User: The target is an RNA polymerase alpha subunit C-terminal domain-containing protein from Prevotellaceae.

Target sequence: MDKKTEIKDKIDHLISMVNQIEARQNELAGLLEEIKKSANDVLSETFNDPSIFTSIGNVKMSSKLRNILDANKIYTLEEASRYAYDFKKLRGVGNTTYKELLNILEKHSLIE

Starting nanobody, numbered sequentially: QVQLQESGGGLVQPGGSLRLSCAASGSNFSLYRVGWYRQAPGKQREPVAISDIGGRTVYAEPVKGRFTISRDNAQNKVYLQMNSLKPEDTAVYYCWLPGISLFDRSWGQGTQVTVSS

Predicted structure:
């Protein structure tokens, strides 16, 4: 096999690999969008939950908890429940503040 | 990341109407719950209208029957039609796109609505 034929075969193989990568990237993008849709459909099943409009401003809580919720643009109890795991990761949120949030969410039947 | 841009605010007399628009880049509204929030001076930001992926809508009590949220998936826009406006509706209005996590939520810059005679 001469060098010209070997180089052509390598180029053809590389083109085939690039095409396969592009096809896989398109498939993954489609699956990601399907997963995002399914996740939002599950969240939409709670749409008649009265907590969707329970403003943080209408709930008694410590000034520390209120200030952290405001600083992170969490304005409803539904949002606080949805992002509770991430809330624990925030600066200034220790066990006391996190337990206060969980107690409030439990009183409003947003967690078990 | 998703960028959101609100428009359509302005000064209007009581009883008047405005239509707010929210354009998104970097994502498709059809795949998300979307919402409009508002913040009056000295108050916390509060939800006004929310639309789920399935097209169901829910409204805060003060705006029921007066405001309508809608989507145009072909143009990737969300609207808030505001009728029978009252001085109490004076606020900055924000469109909002939830994320899977707290850190991938998106908010727009807001558009001012002023209802005054």
């Amino acid at each position: 096999m001469d060098k010209k034929t070997e180089i052509k075969d390598k180029i053809d193989h590389l083109i085939s690999m690039v095409n396969q990568i592009e096809a896989r990237q398109n498939e993954l993008a489609g699956l990601l969008e399907e997963i995002k849709k399914s996740a939002n459909d599950v969240l939409s099943e709670t749409f008649n939950d009265p907590s969707i409009f329970t403003s943080i401003g209408n709930v008694k809580m410590s000034s520390k908890l209120r200030n952290i919720l405001d600083a992170n643009k969490i304005y409803t109890l539904e949002e606080a429940s949805r992002y509770a795991y991430d809330f624990k990761k925030l600066r200034g949120v220790g066990n006391t503040t996190y337990k206060e949030l969980l107690n409030i969410l439990e009183k409003h039947s947003l967690i078990e | 990341q998703v960028q959101l841009q609100e428009s359509g605010g302005g000064l209007v007399q009581p009883g008047g109407s405005l239509r707010l628009s929210c354009a998104a880049s970097g994502s498709n509204f059809s795949l998300y719950r979307v919402g409009w929030y508002r913040q009056a001076p000295g108050k916390q930001r509060e939800p006004v209208a929310i639309s789920d992926i399935g097209g169901r809508t829910v409204y805060a009590e003060p705006v029921k029957g007066r405001f309508t949220i809608s989507r145009d998936n072909a143009q990737n826009k969300v609207y808030l039609q505001m009728n029978s406006l009252k001085p109490e509706d004076t606020a900055v209005y924000y469109c909002w796109l939830p994320g899977i996590s707290l850190f991938d939520r998106s908010w727009g810059q807001g558009t001012q609505v002023t209802v005054s005679s």

All structures and binding effects here are computed, not measured.

What is the expected effect on binding of the nanobody mutations Y32F, W96S and S101Q?

Expert: Essentially none is expected, so the starting design stays as the incumbent. Y32 in CDR1 only grazes target K36 and N40, while W96 and S101 in CDR3 skim the area around target Y83, so there may be little to lose. The mutant cannot be placed reliably, leaving its contacts unknown.

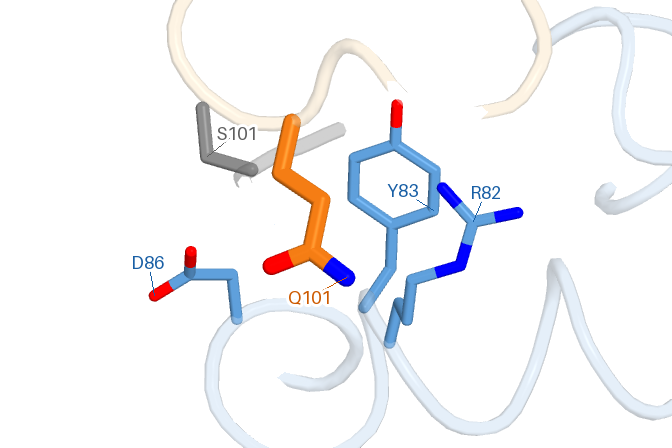
S101Q beside target R82, Y83 and D86, with the old side chain gray, the new one orange and target residues blue. Only one of the repeated predictions is pictured each time, with dashes for its possible hydrogen bonds; the text goes by what most predictions agree on, which may be fewer bonds.

User: Does R33G with S51T help or harm binding?

Expert: It is predicted to harm it. R33 in CDR1 lies against target F47 and forms a salt bridge with E78, whereas S51 in CDR2 has no lasting contact. The mutant's pose is uncertain, but losing the arginine's reach and charge is the likelier cause.

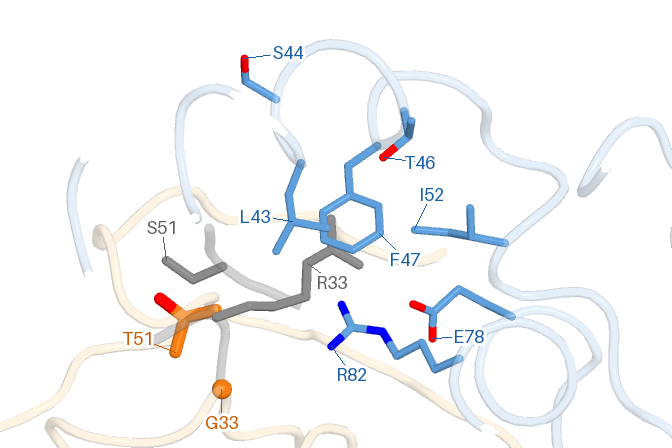
R33G and S51T with target F47, E78 and R82.

User: Do S51N and R105D give the target a stronger partner?

Expert: No, a weaker one is predicted. R105 in CDR3 hydrogen-bonds to the backbone of target N72 and K73 and leans on Y83. Aspartate is shorter and cannot donate those bonds, though without a dependable pose, S51N cannot be ruled out.

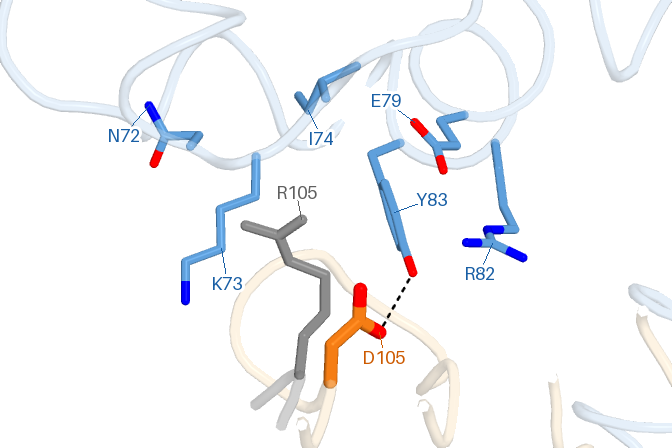
R105D near target N72, K73 and Y83.

User: Would you expect D52N and V58A to help the nanobody engage?

Expert: No, modelled engagement seems unaffected, and the incumbent stands. In CDR2, N52 keeps the aspartate's contact with target F47 and adds S44, suggesting the charge is dispensable. A58 still touches target F47 and F53 but loses I52. Binder I100 also meets target K36.

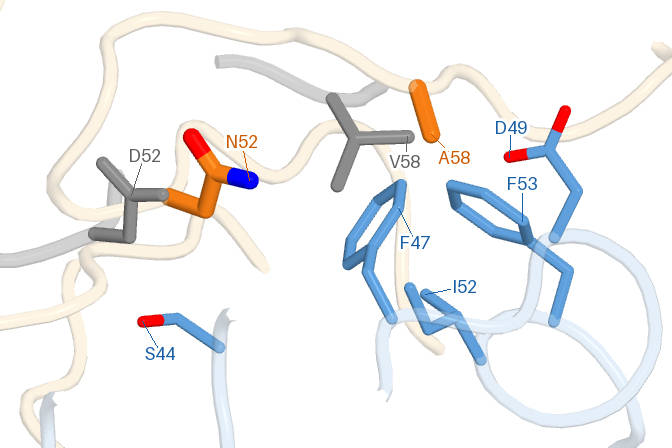
V58A and D52N with target S44, F47, I52 and F53.

User: What is the expected affinity change for L31F with R56G?

Expert: A predicted decrease. L31 in CDR1 bonds to target N40 through its backbone, which phenylalanine could in principle also do. R56 in CDR2 hydrogen-bonds to the backbone of target S44 and rests on F47, neither of which a glycine can reproduce. That makes R56G suspect, although no trustworthy pose emerges.

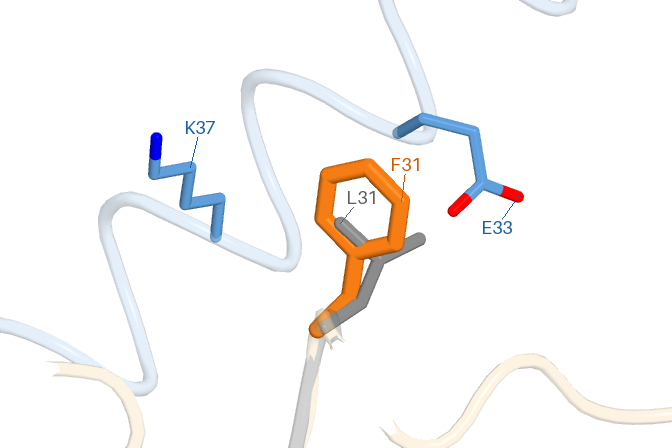
L31F laid onto the earlier design's pose, near target E33 and K37.

User: True or false: R33V, V58E and W96K would boost affinity.

Expert: False; predicted affinity goes down. Valine cannot replace R33's salt bridge to target E78, and the other mutations put charges at position 58, beside the target's hydrophobic F47, I52 and F53, and at the lightly engaged position 96. Any could contribute, and the pose is unresolved.

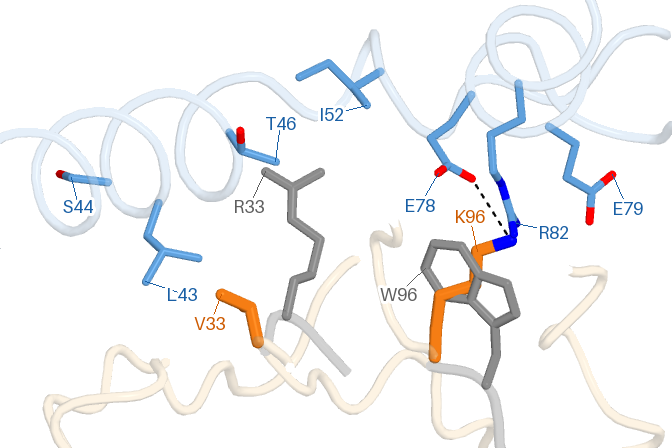
R33V and W96K with target E78, E79 and R82.

User: How should I50L, V58K and R105Q affect binding?

Expert: They are expected to enhance it, and this mutant becomes the incumbent. L50 in CDR2 keeps target I52 and F53 and now reaches F47. K58 lies along target F47 and F53, presumably using its hydrocarbon stem, and binder R33 gains a hydrogen bond to target T46. Q105 gives up the arginine's hydrogen bonds. Better coverage of the hydrophobic patch is a plausible explanation, but no mutation is isolated.

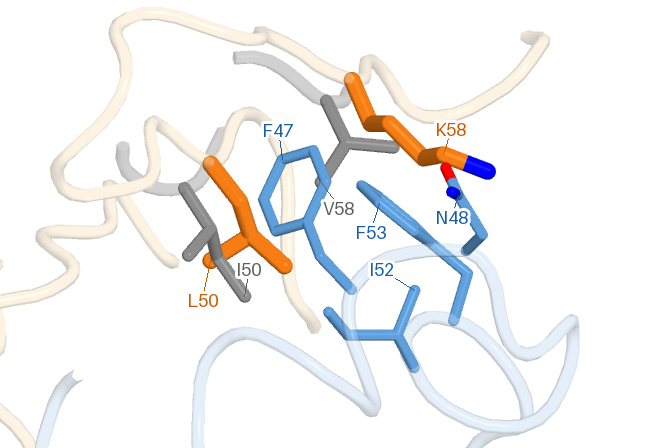
V58K and I50L against target F47, N48, I52 and F53.

User: Tell me plainly whether Y59R with P98G helps or harms.

Expert: It helps in the predictions, and both mutations carry forward. Position 59 in CDR2 only brushes target F53 either way. In CDR3, G98 loses the proline's contact with target R82, but the backbone of neighbouring G99 now bonds to R82, and binder D104 forms a salt bridge with target K36. Added flexibility may let the loop settle better.

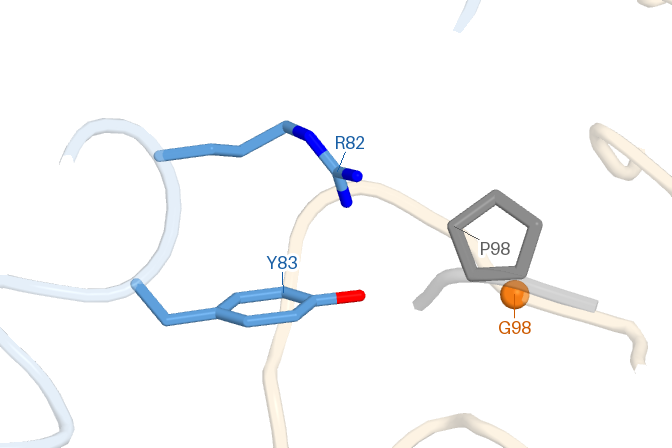
P98G beside target R82 and Y83.

User: Would L31E and L50P make a stronger partner than the incumbent?

Expert: No, a far weaker one, as modelled. L31 lies against target E33 and K37, and L50 covers F47, I52 and F53. Glutamate brings like charge near target E33, while proline probably distorts the strand carrying position 50. No credible pose is available to distinguish these explanations.

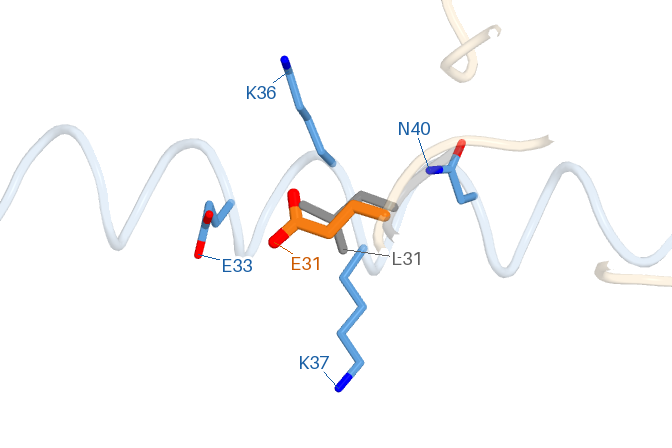
L31E laid onto the earlier design's pose, near target E33, K36, K37 and N40.

User: Should N28S and S101A help engagement?

Expert: No, predicted engagement is about level, so neither is kept. N28 in CDR1 has only a faint contact with target E33, which serine drops. A101 skims target Y83 and D86 just as serine does. Both positions appear peripheral.

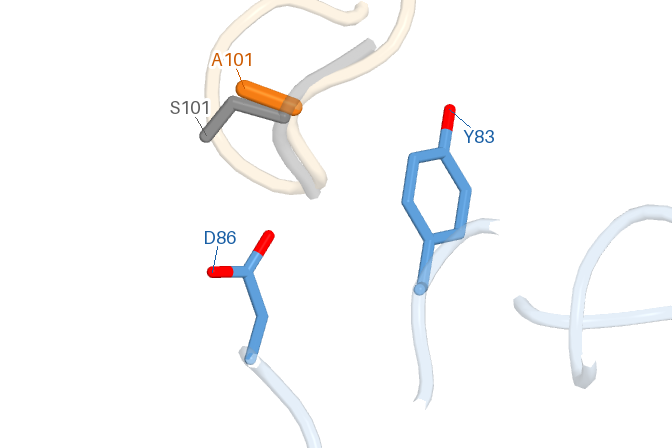
S101A next to target Y83 and D86.

User: What affinity change is expected from L50F, D52L and I100F?

Expert: A large predicted decrease. F50 keeps only target F53, losing F47 and I52, and L52 also leaves F47. In CDR3, F100 holds target A39 but loses L43. Binder R33 abandons target F47 and E78 for E79, R82 and Y83. The bulkier side chains may not fit, leaving F47 poorly covered.

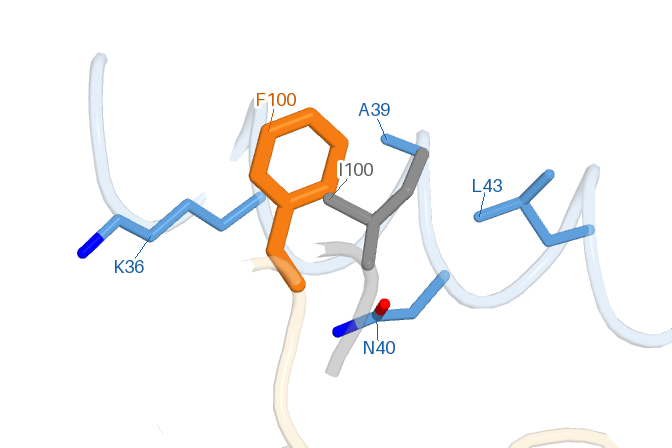
I100F with target K36, A39, N40 and L43.

User: True or false: R56F with T57V would raise affinity.

Expert: False; computed affinity falls sharply. F56 loses the arginine's bond to target S44 and its contact with F47, while position 57, also in CDR2, trades a glancing contact with F47 for one with target S51. The nanobody shifts, pulling L31 off target E33, K37 and N40. An aromatic ring seems a poor substitute for R56, though T57V may contribute.

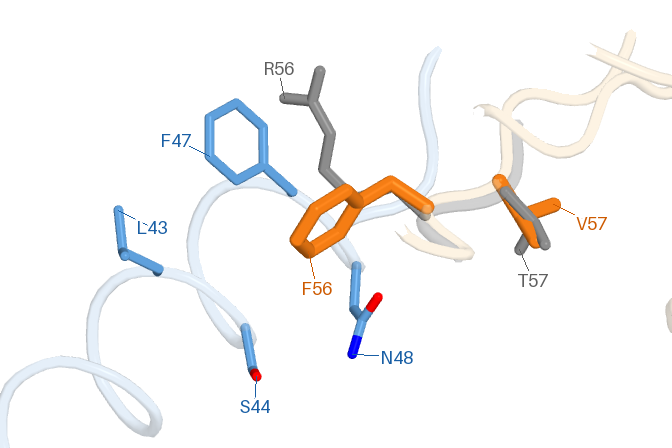
R56F and T57V near target L43, S44 and F47, with the old binder laid onto the new pose.

User: What should D52M and T57L do to binding?

Expert: They are expected to diminish it greatly. M52 leaves target F47 and merely grazes R82, and L57 finds no stable contact. Again the nanobody shifts and L31 loses its hold. Since asparagine is tolerated at 52, while leucine and methionine accompany large losses, this position may need a small polar side chain.

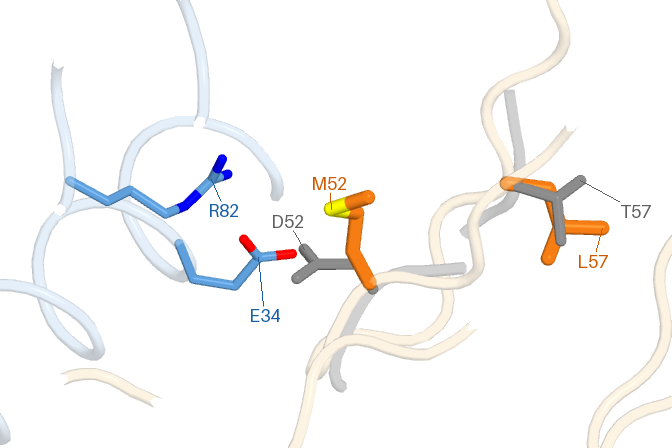
D52M and T57L with target E34 and R82, the old binder laid onto the new pose.

User: Does L31F with W96F help or harm?

Expert: Neither, really, in the predictions, so the incumbent remains. F31 moves from target E33, K37 and N40 to L32 and K36, and F96 stays marginal near target Y83. Binder I100 gains target V42, but D104 loses its salt bridge. Tolerance of F31 here points further toward R56G in the earlier pairing, although the background differs.

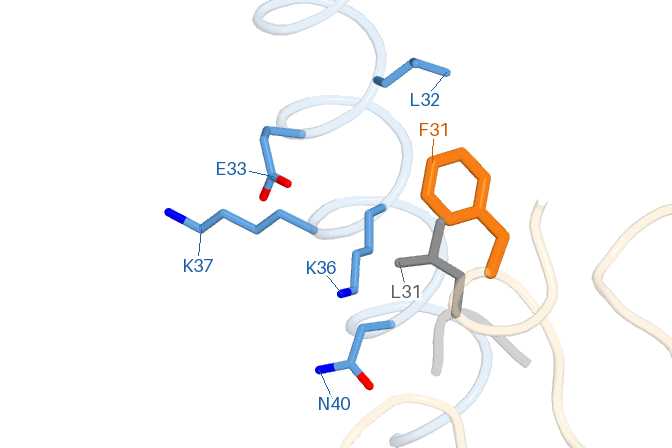
L31F among target L32, E33, K36, K37 and N40.

User: Do N28S and L31I give the target a stronger partner?

Expert: Yes, a stronger one is predicted, and it becomes the incumbent. I31 exchanges target E33 for K36, keeping K37 and the backbone bond to N40. Binder I100 and D104 gain packing against target V42 and K36, respectively. S28 makes no lasting contact and appeared earlier in a neutral mutant, so isoleucine's fit against the lysine stems is the likelier reason.

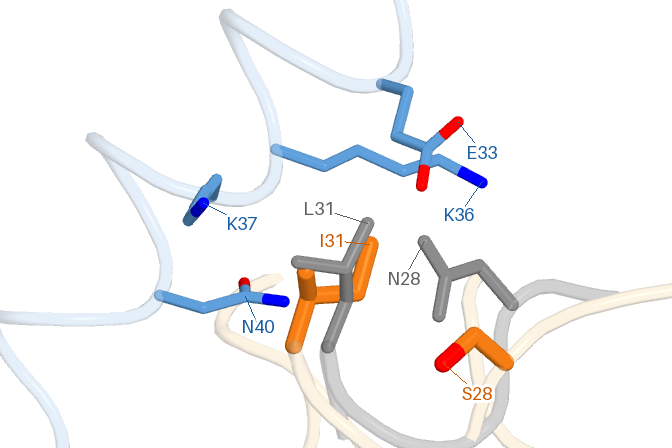
L31I and N28S near target E33, K36, K37 and N40.

User: Would you expect L50V and G99P to aid engagement?

Expert: No, they are predicted to hinder it severely. V50 still touches target F47, I52 and F53, and P99 retains backbone bonds to R82 and Y83, so those contacts do not explain the loss. Elsewhere, binder Y32 loses a hydrogen bond to target K36, and R33 loses those to L43 and T46. A stiffer CDR3 or a smaller residue at 50 might unsettle them.

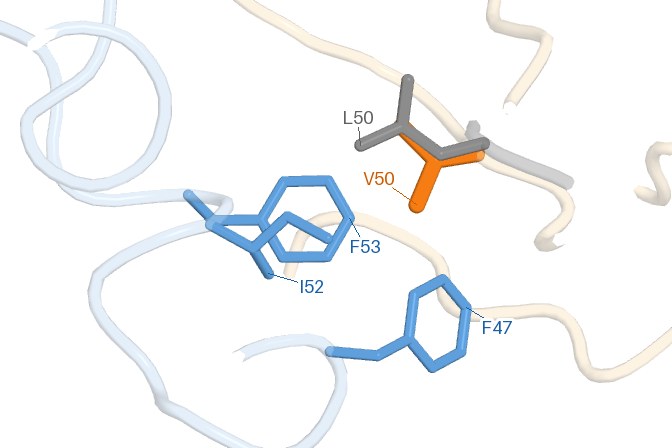
L50V against target F47, I52 and F53.

User: What is the expected affinity change for L102I with Q105R?

Expert: None to speak of is predicted, and the incumbent stays. In CDR3, I102 keeps target Y83, D86 and L90 but loses I74. R105 recovers its bonds to the backbone of target N72 and K73. Either the mutations offset each other or neither matters much.

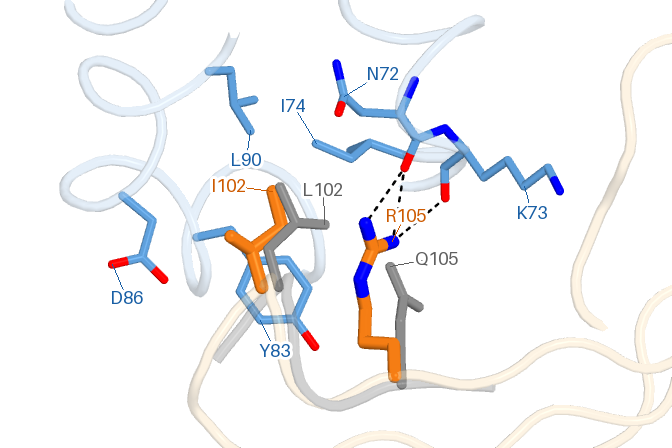
L102I and Q105R with target N72, K73, I74, Y83, D86 and L90.

User: Which design is best overall?

Expert: The incumbent carrying N28S, L31I, I50L, V58K, Y59R, P98G and R105Q. It is predicted to bind far better than the start, with moderate confidence in its interface.

Final sequence: QVQLQESGGGLVQPGGSLRLSCAASGSSFSIYRVGWYRQAPGKQREPVALSDIGGRTKRAEPVKGRFTISRDNAQNKVYLQMNSLKPEDTAVYYCWLGGISLFDQSWGQGTQVTVSS

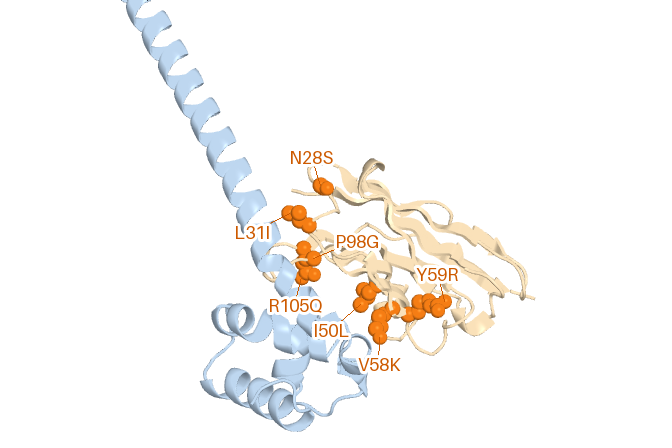
The final complex, with the target pale blue, the binder pale orange and side chains that differ from the start as orange spheres.

User: What does this target want from a binder?

Expert: The predictions favor covering target F47, I52 and F53 with leucine at binder position 50 and the stem of lysine at 58, flanked by a small polar residue at 52. They favor arginine at 33, reaching target T46 and E78, and at 56, bonding to S44. Isoleucine at 31 suits target K36 and K37.

In CDR3, they favor glycines at 98 and 99 beside target R82 and Y83, aliphatic residues at 100 and 102, and aspartate at 104 for target K36. Framework Y37, R45 and W107 meet target Y75 but are untested. Positions 28, 96 and 101 look more forgiving.

The predictions disfavor mutants that remove R33 or R56, put proline at 50 or 99, place acids at 31, 58 or 105, or crowd 50, 52 and 57 with larger hydrophobic residues. These mutations all come in combinations, so each individual warning remains an inference.